The target is an acyl-CoA thioesterase from Burkholderiales.

Target sequence: MLSYVHPVRIGFGDCDPAGIVYYPNFFRWFDDAVHAMFFSIGESHDRSREQDLIVWPLADAGASFRAPARYNECIEIHSRVESFTAKTFRVAHRAMRGDTLLAEGWEVRFIGEPHPDDPKRMRAIPLPESLRRLFDDTAAPSAQP

Starting minibinder sequence: MFTFNDEEDAKGFAEAMLHMTRFAVERYPSPRREALLREYESEFAEKEREAASGKISARELKNAAIQLFNIFDYRMRQ

Structure prediction before any mutation:
């Protein structure tokens, strides 16, 4: 099961004037968590750039916000790869303050390459066999609750 | 619990993508990165106008926001 816990200390700049986290920052933290998760298994932007690949753009995403997070709190982003296809993988996120669920997120991501006909587009490639084997051997627990 | 319908989802993602884009430039500012941010803002504003006029759907607006962010993020890393 590929999973990761990404710690976040909530700064003043992450919050609105009332000291409550401005919700787009959860999407930023989810993105940070995905990159940290892959770095922990030796997958990185530097390595992908050597192969002219783009890691790990979004195909789709969403979130539900359950409780406010506030300035100066320490939270954790718990992330896991839930499933994958030939070209995509799904990541689930839970933003936690201790045992309190603050937000849930999901992302569908892929590995991209520059589109040959248009520099303002990219296209998905099939997931490399090494990643598929990693997902098969250590895939996030089945979504079977 | 806060969730989005399709139109609110597109607007919510537009705000989140713009925020992530602005945050990236603020952390590591340069004339090149500021120009990339302005390009992103201009292209997304055009998509917002198309959605407001009914030329594209809320789902298409969300997809455009995602695609613009993906390209921006890639170009930032170049």
């Amino acid at each position: 099961m590929l999973s990761y816990v990404h710690p976040v200390r909530i700064g003043f700049g992450d919050c609105d004037p009332a000291g409550i986290v401005y919700y787009p920052n959860f999407f930023r933290w989810f993105d940070d968590a995905v990159h940290a998760m892959f770095f922990s298994i030796g997958e990185s932007h530097d390595r992908s750039r050597e192969q002219d690949l783009i890691v790990w753009p979004l195909a789709d995403a969403g979130a539900s916000f359950r409780a406010p997070a506030r300035y100066n709190e320490c939270i954790e982003i718990h992330s896991r790869v839930e499933s994958f296809t030939a070209k995509t993988f799904r990541v689930a996120h839970r933003a936690m303050r201790g045992d309190t669920l603050l937000a849930e997120g999901w992302e569908v991501r892929f590995i991209g390459e520059p589109h040959p006909d248009d520099p303002k587009r990219m296209r998905a490639i099939p997931l490399p066999e090494s990643l598929r084997r990693l997902f098969d051997d250590t895939a996030a627990p089945s979504a079977q609750p | 619990m806060f969730t989005f319908n399709d139109e609110e989802d597109a607007k919510g993602f537009a705000e989140a993508m713009l925020h992530m884009t602005r945050f990236a430039v603020e952390r590591y500012p340069s004339p090149r990165r500021e120009a990339l941010l302005r390009e992103y803002e201009s292209e997304f504003a055009e998509k917002e106008r198309e959605a407001a006029s009914g030329k594209i759907s809320a789902r298409e607006l969300k997809n455009a926001a995602i695609q613009l962010f993906n390209i921006f993020d890639y170009r930032m890393r170049q």

All structures and binding effects described here come from computation, and none has been measured.

Q: Are F4Y and A16L, made together in the starting binder, predicted to disrupt its association with the target?

A: Yes, predicted association is disrupted. In the binder's opening loop, F4 only grazes target Y23, whereas Y4 rests on target F65. In helix 1, L16 meets target P24 and F27 just as alanine does. Binder R77 gains a hydrogen bond to the backbone of target V55, but binder G12 and H19 lose theirs to target Y23 and N25, and binder E39 loses its salt bridge with target K120. Leucine may crowd helix 1, though the two changes cannot be separated. The starting design remains the running best.

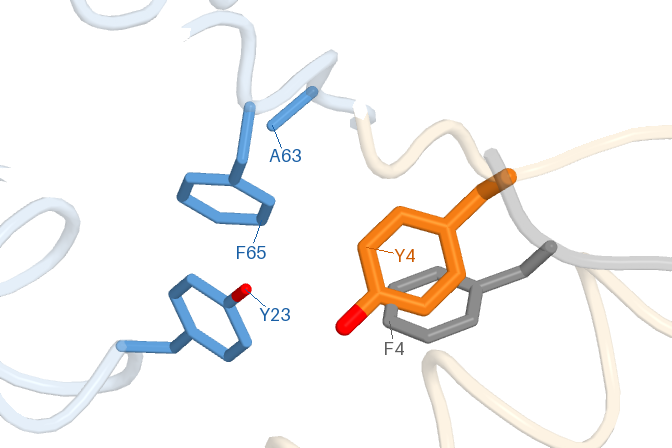
F4Y near target Y23, A63 and F65, with the old side chain gray, the new one orange and target residues blue. Throughout, dashed lines are the polar contacts of just the one model drawn; only those that persist from model to model count as bonds in the text.

Q: Put plainly, is the pairing of F2Y and I71Y expected to help or harm binding?

A: It helps, by prediction. In helix 3, I71 lies against target K120, R121 and M122, while Y71 lies against P119 and K120. Nearby, binder F69 reaches target L58, binder Y74 reaches target M122, and binder R77 hydrogen-bonds to target H45. In the opening loop, Y2 lacks the backbone hydrogen bond and packing that F2 has with target F65. A better-seated helix 3 is a plausible explanation, but neither change is tested alone. Both carry forward in the new running best.

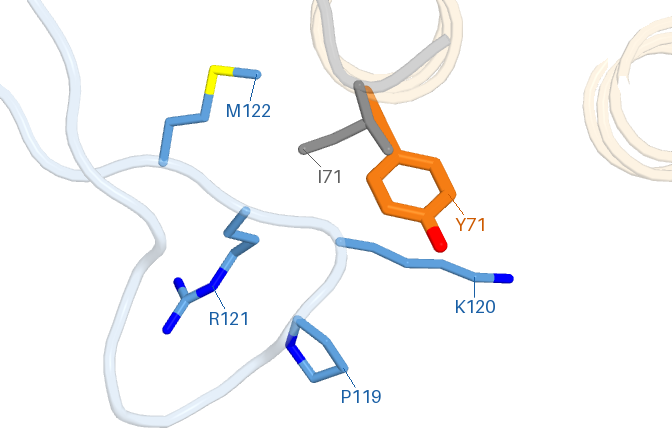
I71Y beside target P119, K120, R121 and M122.

Q: What happens to predicted affinity when H19V and D73I are introduced into the running best?

A: Predicted affinity falls. H19, in helix 1, touches target Y22, P24 and N25 and hydrogen-bonds to N25. Valine cannot form that bond, and it also loses Y22. In helix 3, I73 finds target I54 and P57, where aspartate has no lasting contact. The binder shifts, its R27 forming a salt bridge with target D31 and its R77 leaving target H45. The added hydrophobic contact apparently fails to offset the losses, and both changes are dropped.

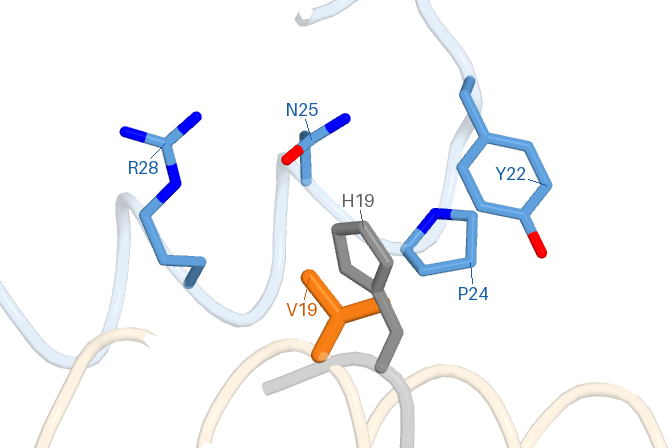
H19V among target Y22, P24, N25 and R28.

Q: With G12I and F23D, does the modelled binder hold onto the target as well as the running best?

A: No, it is predicted to hold on less well. Both positions are in helix 1. I12 keeps glycine's backbone hydrogen bond to target Y23 and adds side-chain contact with it. Binder F23 lies against target R28, but D23 makes no stable contact. Binder H19 also loses packing with target N25, and binder M20 with target D31. Removing the aromatic ring may loosen this stretch of helix, although this step cannot assign the blame. Neither change is kept.

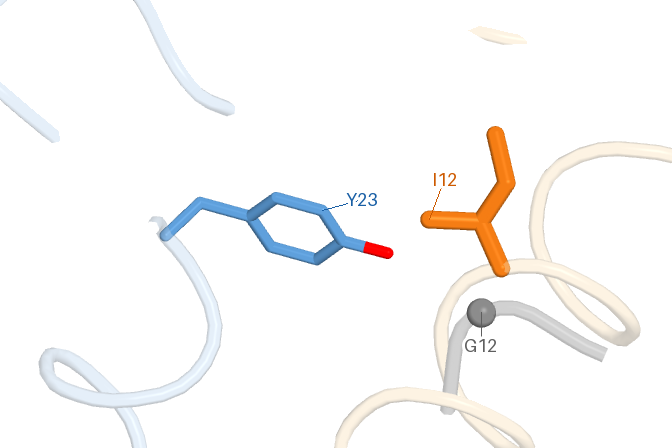
G12I next to target Y23.

Q: Is K62T expected to disrupt the association?

A: Yes, the computed association is weaker. From helix 3, binder K62 forms a salt bridge with target D60 and a hydrogen bond to the backbone of target A61, both in a strand. Threonine is short and uncharged and makes neither, which probably explains the loss. Lysine stays.

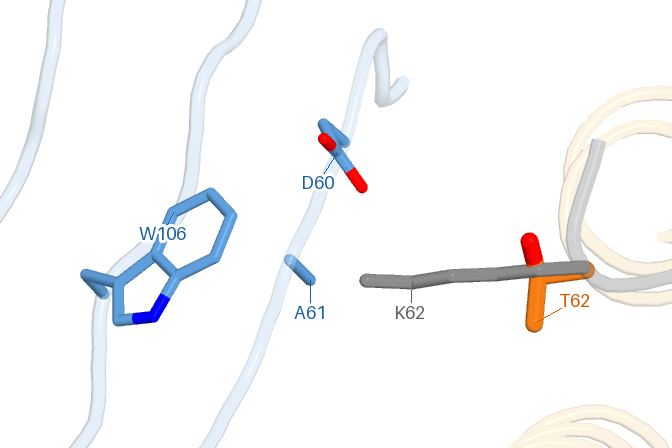
K62T near target D60, A61 and W106.

Q: Does G12I on its own help or harm predicted binding?

A: Neither, really. This time the backbone hydrogen bond from binder position 12 to target Y23 disappears, while isoleucine settles against target Y23 and F27. Binder E15 also gains contact with target Y22, Y23 and P24. The new packing seems to balance the lost bond, which points to F23D as the likelier problem in the earlier pair. The running best keeps glycine.

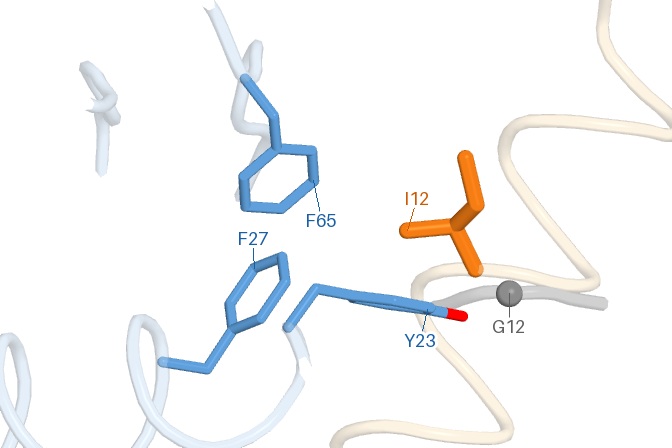
G12I among target Y23, F27 and F65.

Q: What happens to computed affinity when N70S is introduced?

A: Computed affinity falls sharply. N70, in helix 3, sits against target P57 and M122 and hydrogen-bonds to the backbone of target L58. The shorter serine keeps that bond and P57 but no longer reaches M122, and neighboring binder Y71 loses target P119. Binder Y2 and F4 gain contacts without making up the difference. The hydrogen bond alone appears insufficient, so asparagine's size probably matters too. The change is discarded.

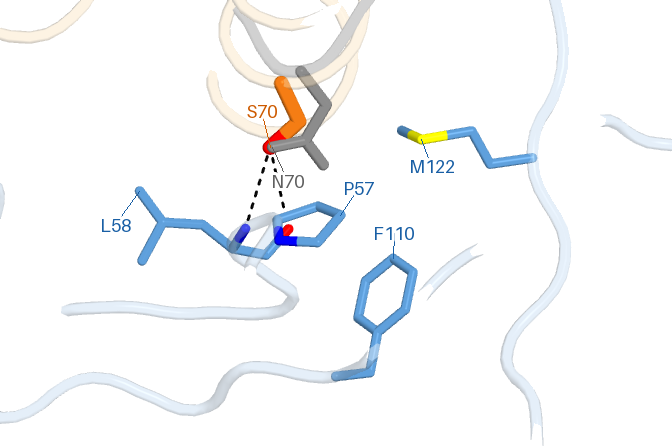
N70S near target P57, L58, F110 and M122.

Q: Is the N70M variant expected to hold on as well as the running best?

A: No, its predicted hold is far weaker. The binder adopts a different pose, in which M70 touches target F27 and D31 instead of P57, L58 and M122. Methionine has length but cannot donate a hydrogen bond to the target's backbone. Taken with serine, this suggests that the site needs both the shape and the polar amide of asparagine, which stays.

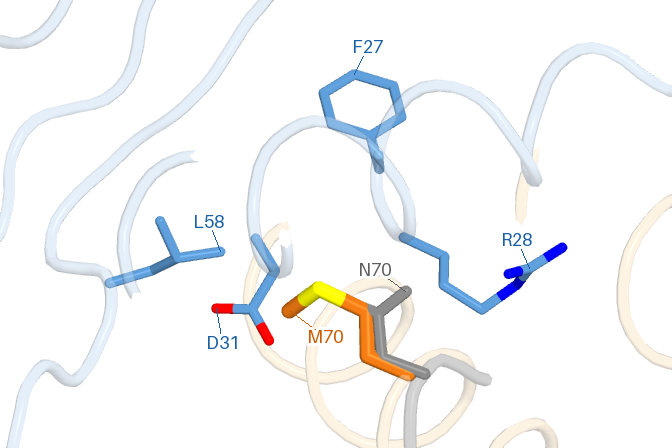
N70M near target F27, R28, D31 and L58, with the old binder laid onto the new pose.

Q: Does F13A disrupt the modelled association?

A: No, predicted association is promoted. F13, in helix 1, touches target F27 and A61, and alanine retains only F27. Binder I66 gains contact with target D60, while binder E15 loses a hydrogen bond to target Y22 and binder M20 loses contact with target D31. These contacts do not explain the gain, though the large ring may crowd the interface. F13A joins F2Y and I71Y in the running best.

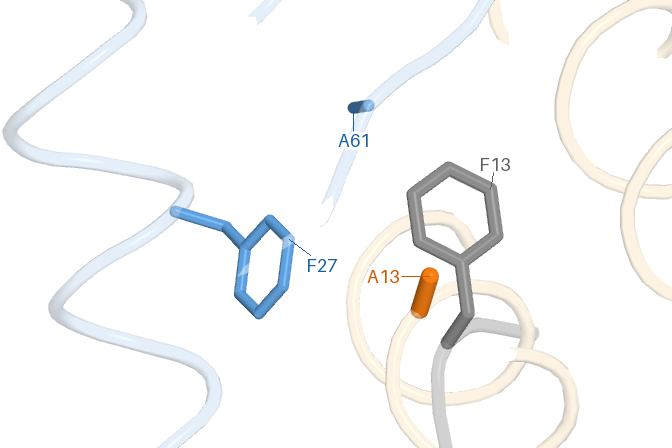
F13A beside target F27 and A61.

Q: In plain terms, is A10K predicted to help or harm binding?

A: Neither, as modelled. Position 10 is in helix 1, but neither alanine nor lysine engages the target, so the added charge has no partner there. A distant new hydrogen bond, from the backbone of binder R77 to target R49, brings no clear benefit. The running best is unchanged.

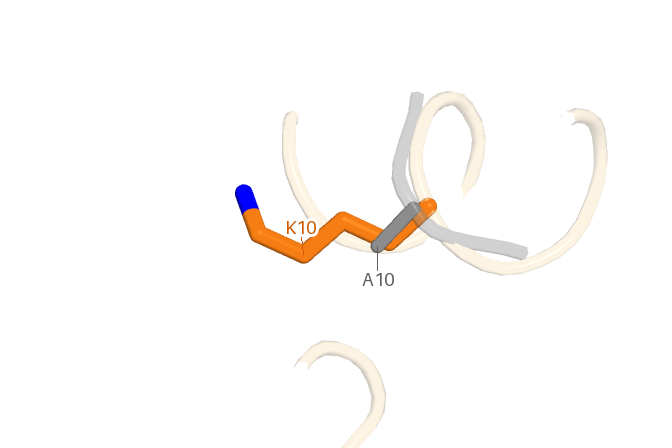
A10K, with no target residue close enough to be drawn.

Q: What happens to expected affinity when Y28N is introduced into the binder?

A: Expected affinity holds steady. Binder position 28 lies in the loop after helix 1, where neither tyrosine nor asparagine has a persistent contact with the target. That probably explains why trading a ring for a small amide matters so little. The change is not adopted.

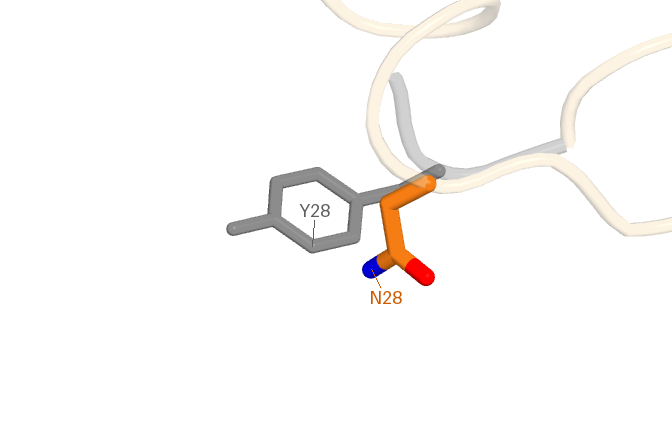
Y28N, with no target residue near enough to show.

Q: Does the variant with A16G and H19V still hold on as well in the prediction?

A: No, it is modelled as holding on less well. Binder A16 nestles against target P24 and F27, which glycine merely brushes. V19 keeps contact with target N25 but loses histidine's hydrogen bond to it, along with Y22 and P24. Binder G12 also loses its backbone bond to target Y23, though binder F4 and E15 gain contacts. Glycine may additionally destabilize helix 1. Both variants containing H19V fare worse, but neither isolates it. A16 and H19 remain.

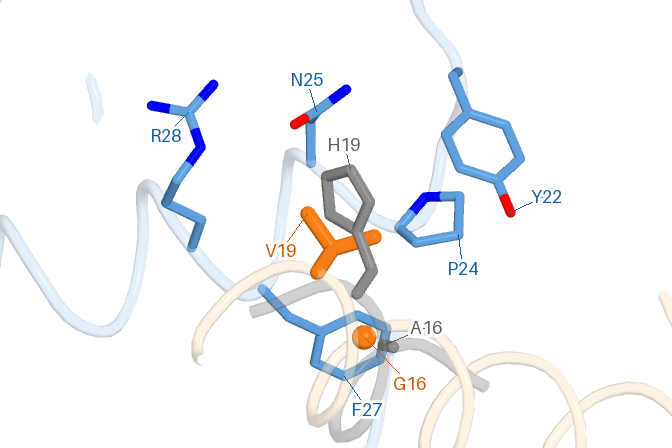
H19V and A16G near target Y22, P24, N25, F27 and R28.

Q: Are E39K and Q67Y together predicted to disrupt the association?

A: Yes, predicted association suffers. E39, in helix 2, forms a salt bridge with target K120. Lysine reverses the charge and loses that contact, and the bridge from binder E43 to K120 goes too. In helix 3, Q67 skims target K120 and R121, and Y67 skims only R121. Binder N70 also loses target M122, and binder Y71 loses target P119. An unfavorable charge near this basic loop is a likely cause, but tyrosine could contribute. Both changes are set aside.

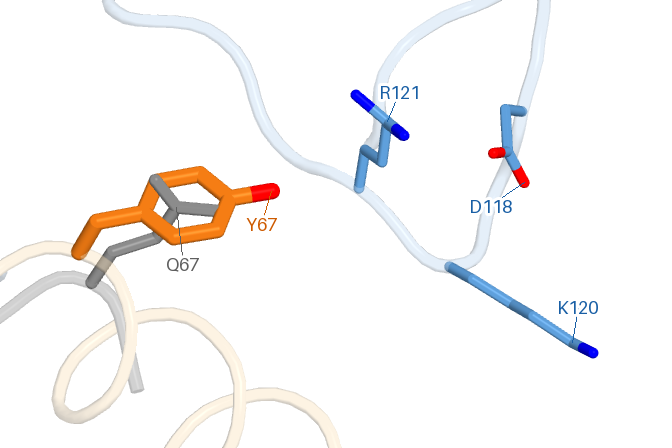
Q67Y near target D118, K120 and R121.

Q: Do T3L and G12I together help or harm computed binding?

A: Neither, to any clear degree. In the opening loop, T3 has only a glancing contact with target F65, and L3 has none that lasts. I12 gives up the backbone hydrogen bond to target Y23 and leans on target F65, while binder F4 picks up Y23 and binder E15 hydrogen-bonds to target Y22. Isoleucine again seems to trade one interaction for others without net gain. The running best stands.

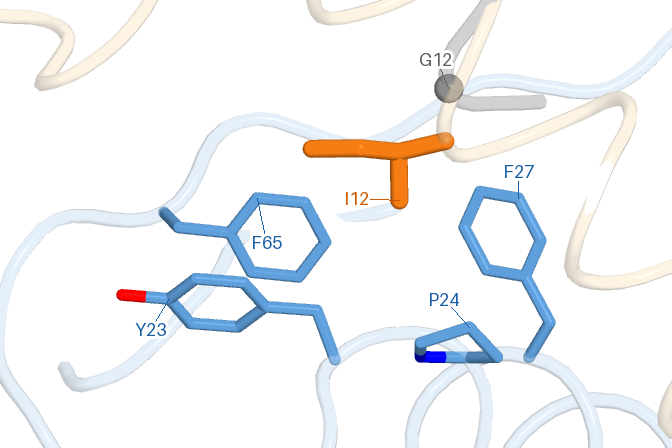
G12I among target Y23, P24, F27 and F65.

Q: What happens to modelled affinity when K62L is introduced?

A: Modelled affinity drops steeply. Leucine only grazes target D60 and A61, losing lysine's salt bridge and its hydrogen bond to the target's backbone. New contacts from binder Y2 and F4 to target S64 and A63 do not compensate. Both replacements at position 62 remove the charged amine and both weaken predicted binding. Leucine may cost more because a greasy side chain suits this polar spot especially poorly. K62 is retained.

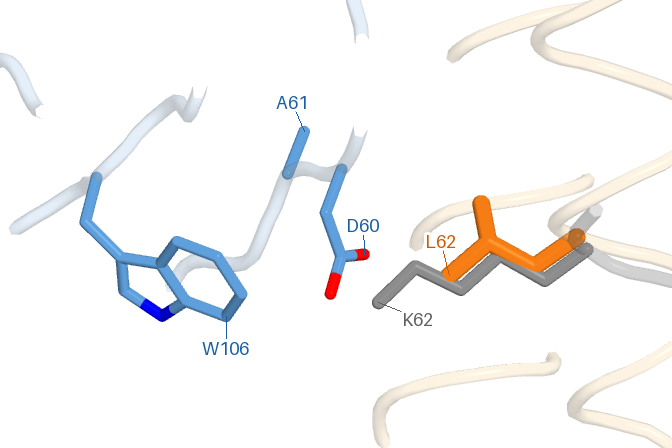
K62L near target D60, A61 and W106.

Q: With F23D alone, is the binder expected to hold on as well as before?

A: No, its predicted grip is weaker. Like phenylalanine, binder D23 touches target R28, and this time it even forms a salt bridge with it. The backbone of binder R77 also gains a hydrogen bond to target R49. The contacts therefore do not account for the decline. A broad ring may cover arginine better than a small acid that is costly to strip of water, and aspartate is also a poor helix former. This agrees with the earlier pair containing F23D, and phenylalanine stays.

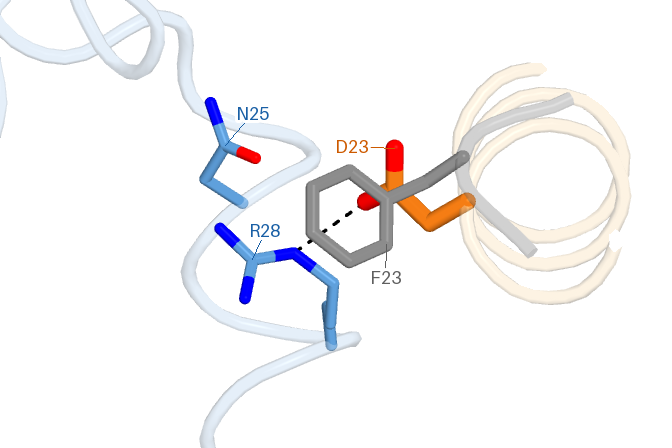
F23D beside target N25 and R28.

Q: Is Y2D predicted to disrupt the association?

A: No, predicted association is essentially unaffected. In the current running best, binder Y2 rests against target F65 and shares a backbone-to-backbone hydrogen bond with it. D2 loses both, while binder E15 gains a hydrogen bond to target Y22. The opening loop's contacts vary from step to step, so it probably contributes little. The change is not kept.

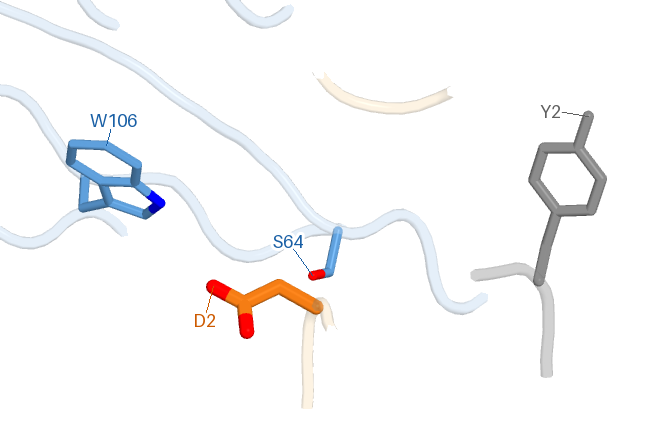
Y2D near target S64 and W106, with the old binder laid onto the new pose.

The best design overall carries F2Y, F13A and I71Y. It is predicted to bind far better than the starting design, and its interface is modelled with confidence.

Final binder sequence: MYTFNDEEDAKGAAEAMLHMTRFAVERYPSPRREALLREYESEFAEKEREAASGKISARELKNAAIQLFNYFDYRMRQ

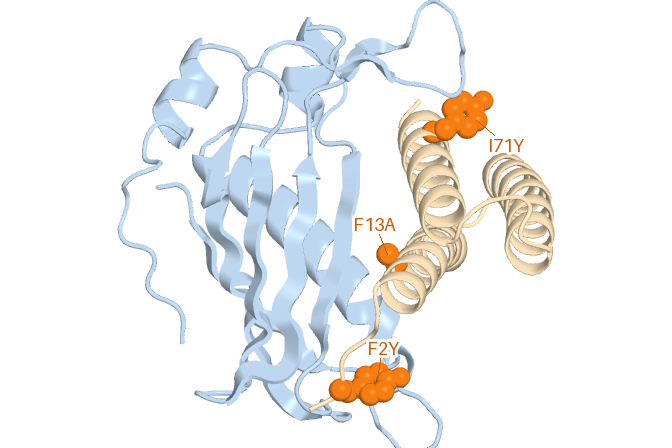
The final complex, with the target pale blue, the binder pale orange and the side chains that differ from the start as orange spheres.

The predictions favor a binder whose helix 3 is anchored to the target's backbone by precisely fitting polar side chains. Binder position 62 favors lysine, which reaches target D60 and A61, and position 70 favors asparagine, which bonds to target L58 while fitting against P57 and M122. Around them, binder I66, F69, Y71 and Y74 supply hydrophobic and aromatic packing, although tyrosine at 71 is supported only as part of a pair.

In helix 1, the predictions favor alanine over phenylalanine at position 13, facing target F27, and an aromatic ring at position 23, against target R28. Paired changes give more tentative support to alanine at 16, histidine at 19 for its bond to target N25, and acidic side chains at 39 and 43 in helix 2, opposite target K120. Binder positions 2, 3, 10, 12 and 28 tolerate the changes tried.

The computed results argue against uncharged replacements for binder K62, a shorter or nonpolar residue in place of N70, bulk at 13, aspartate at 23 and, less certainly, a positive charge at 39.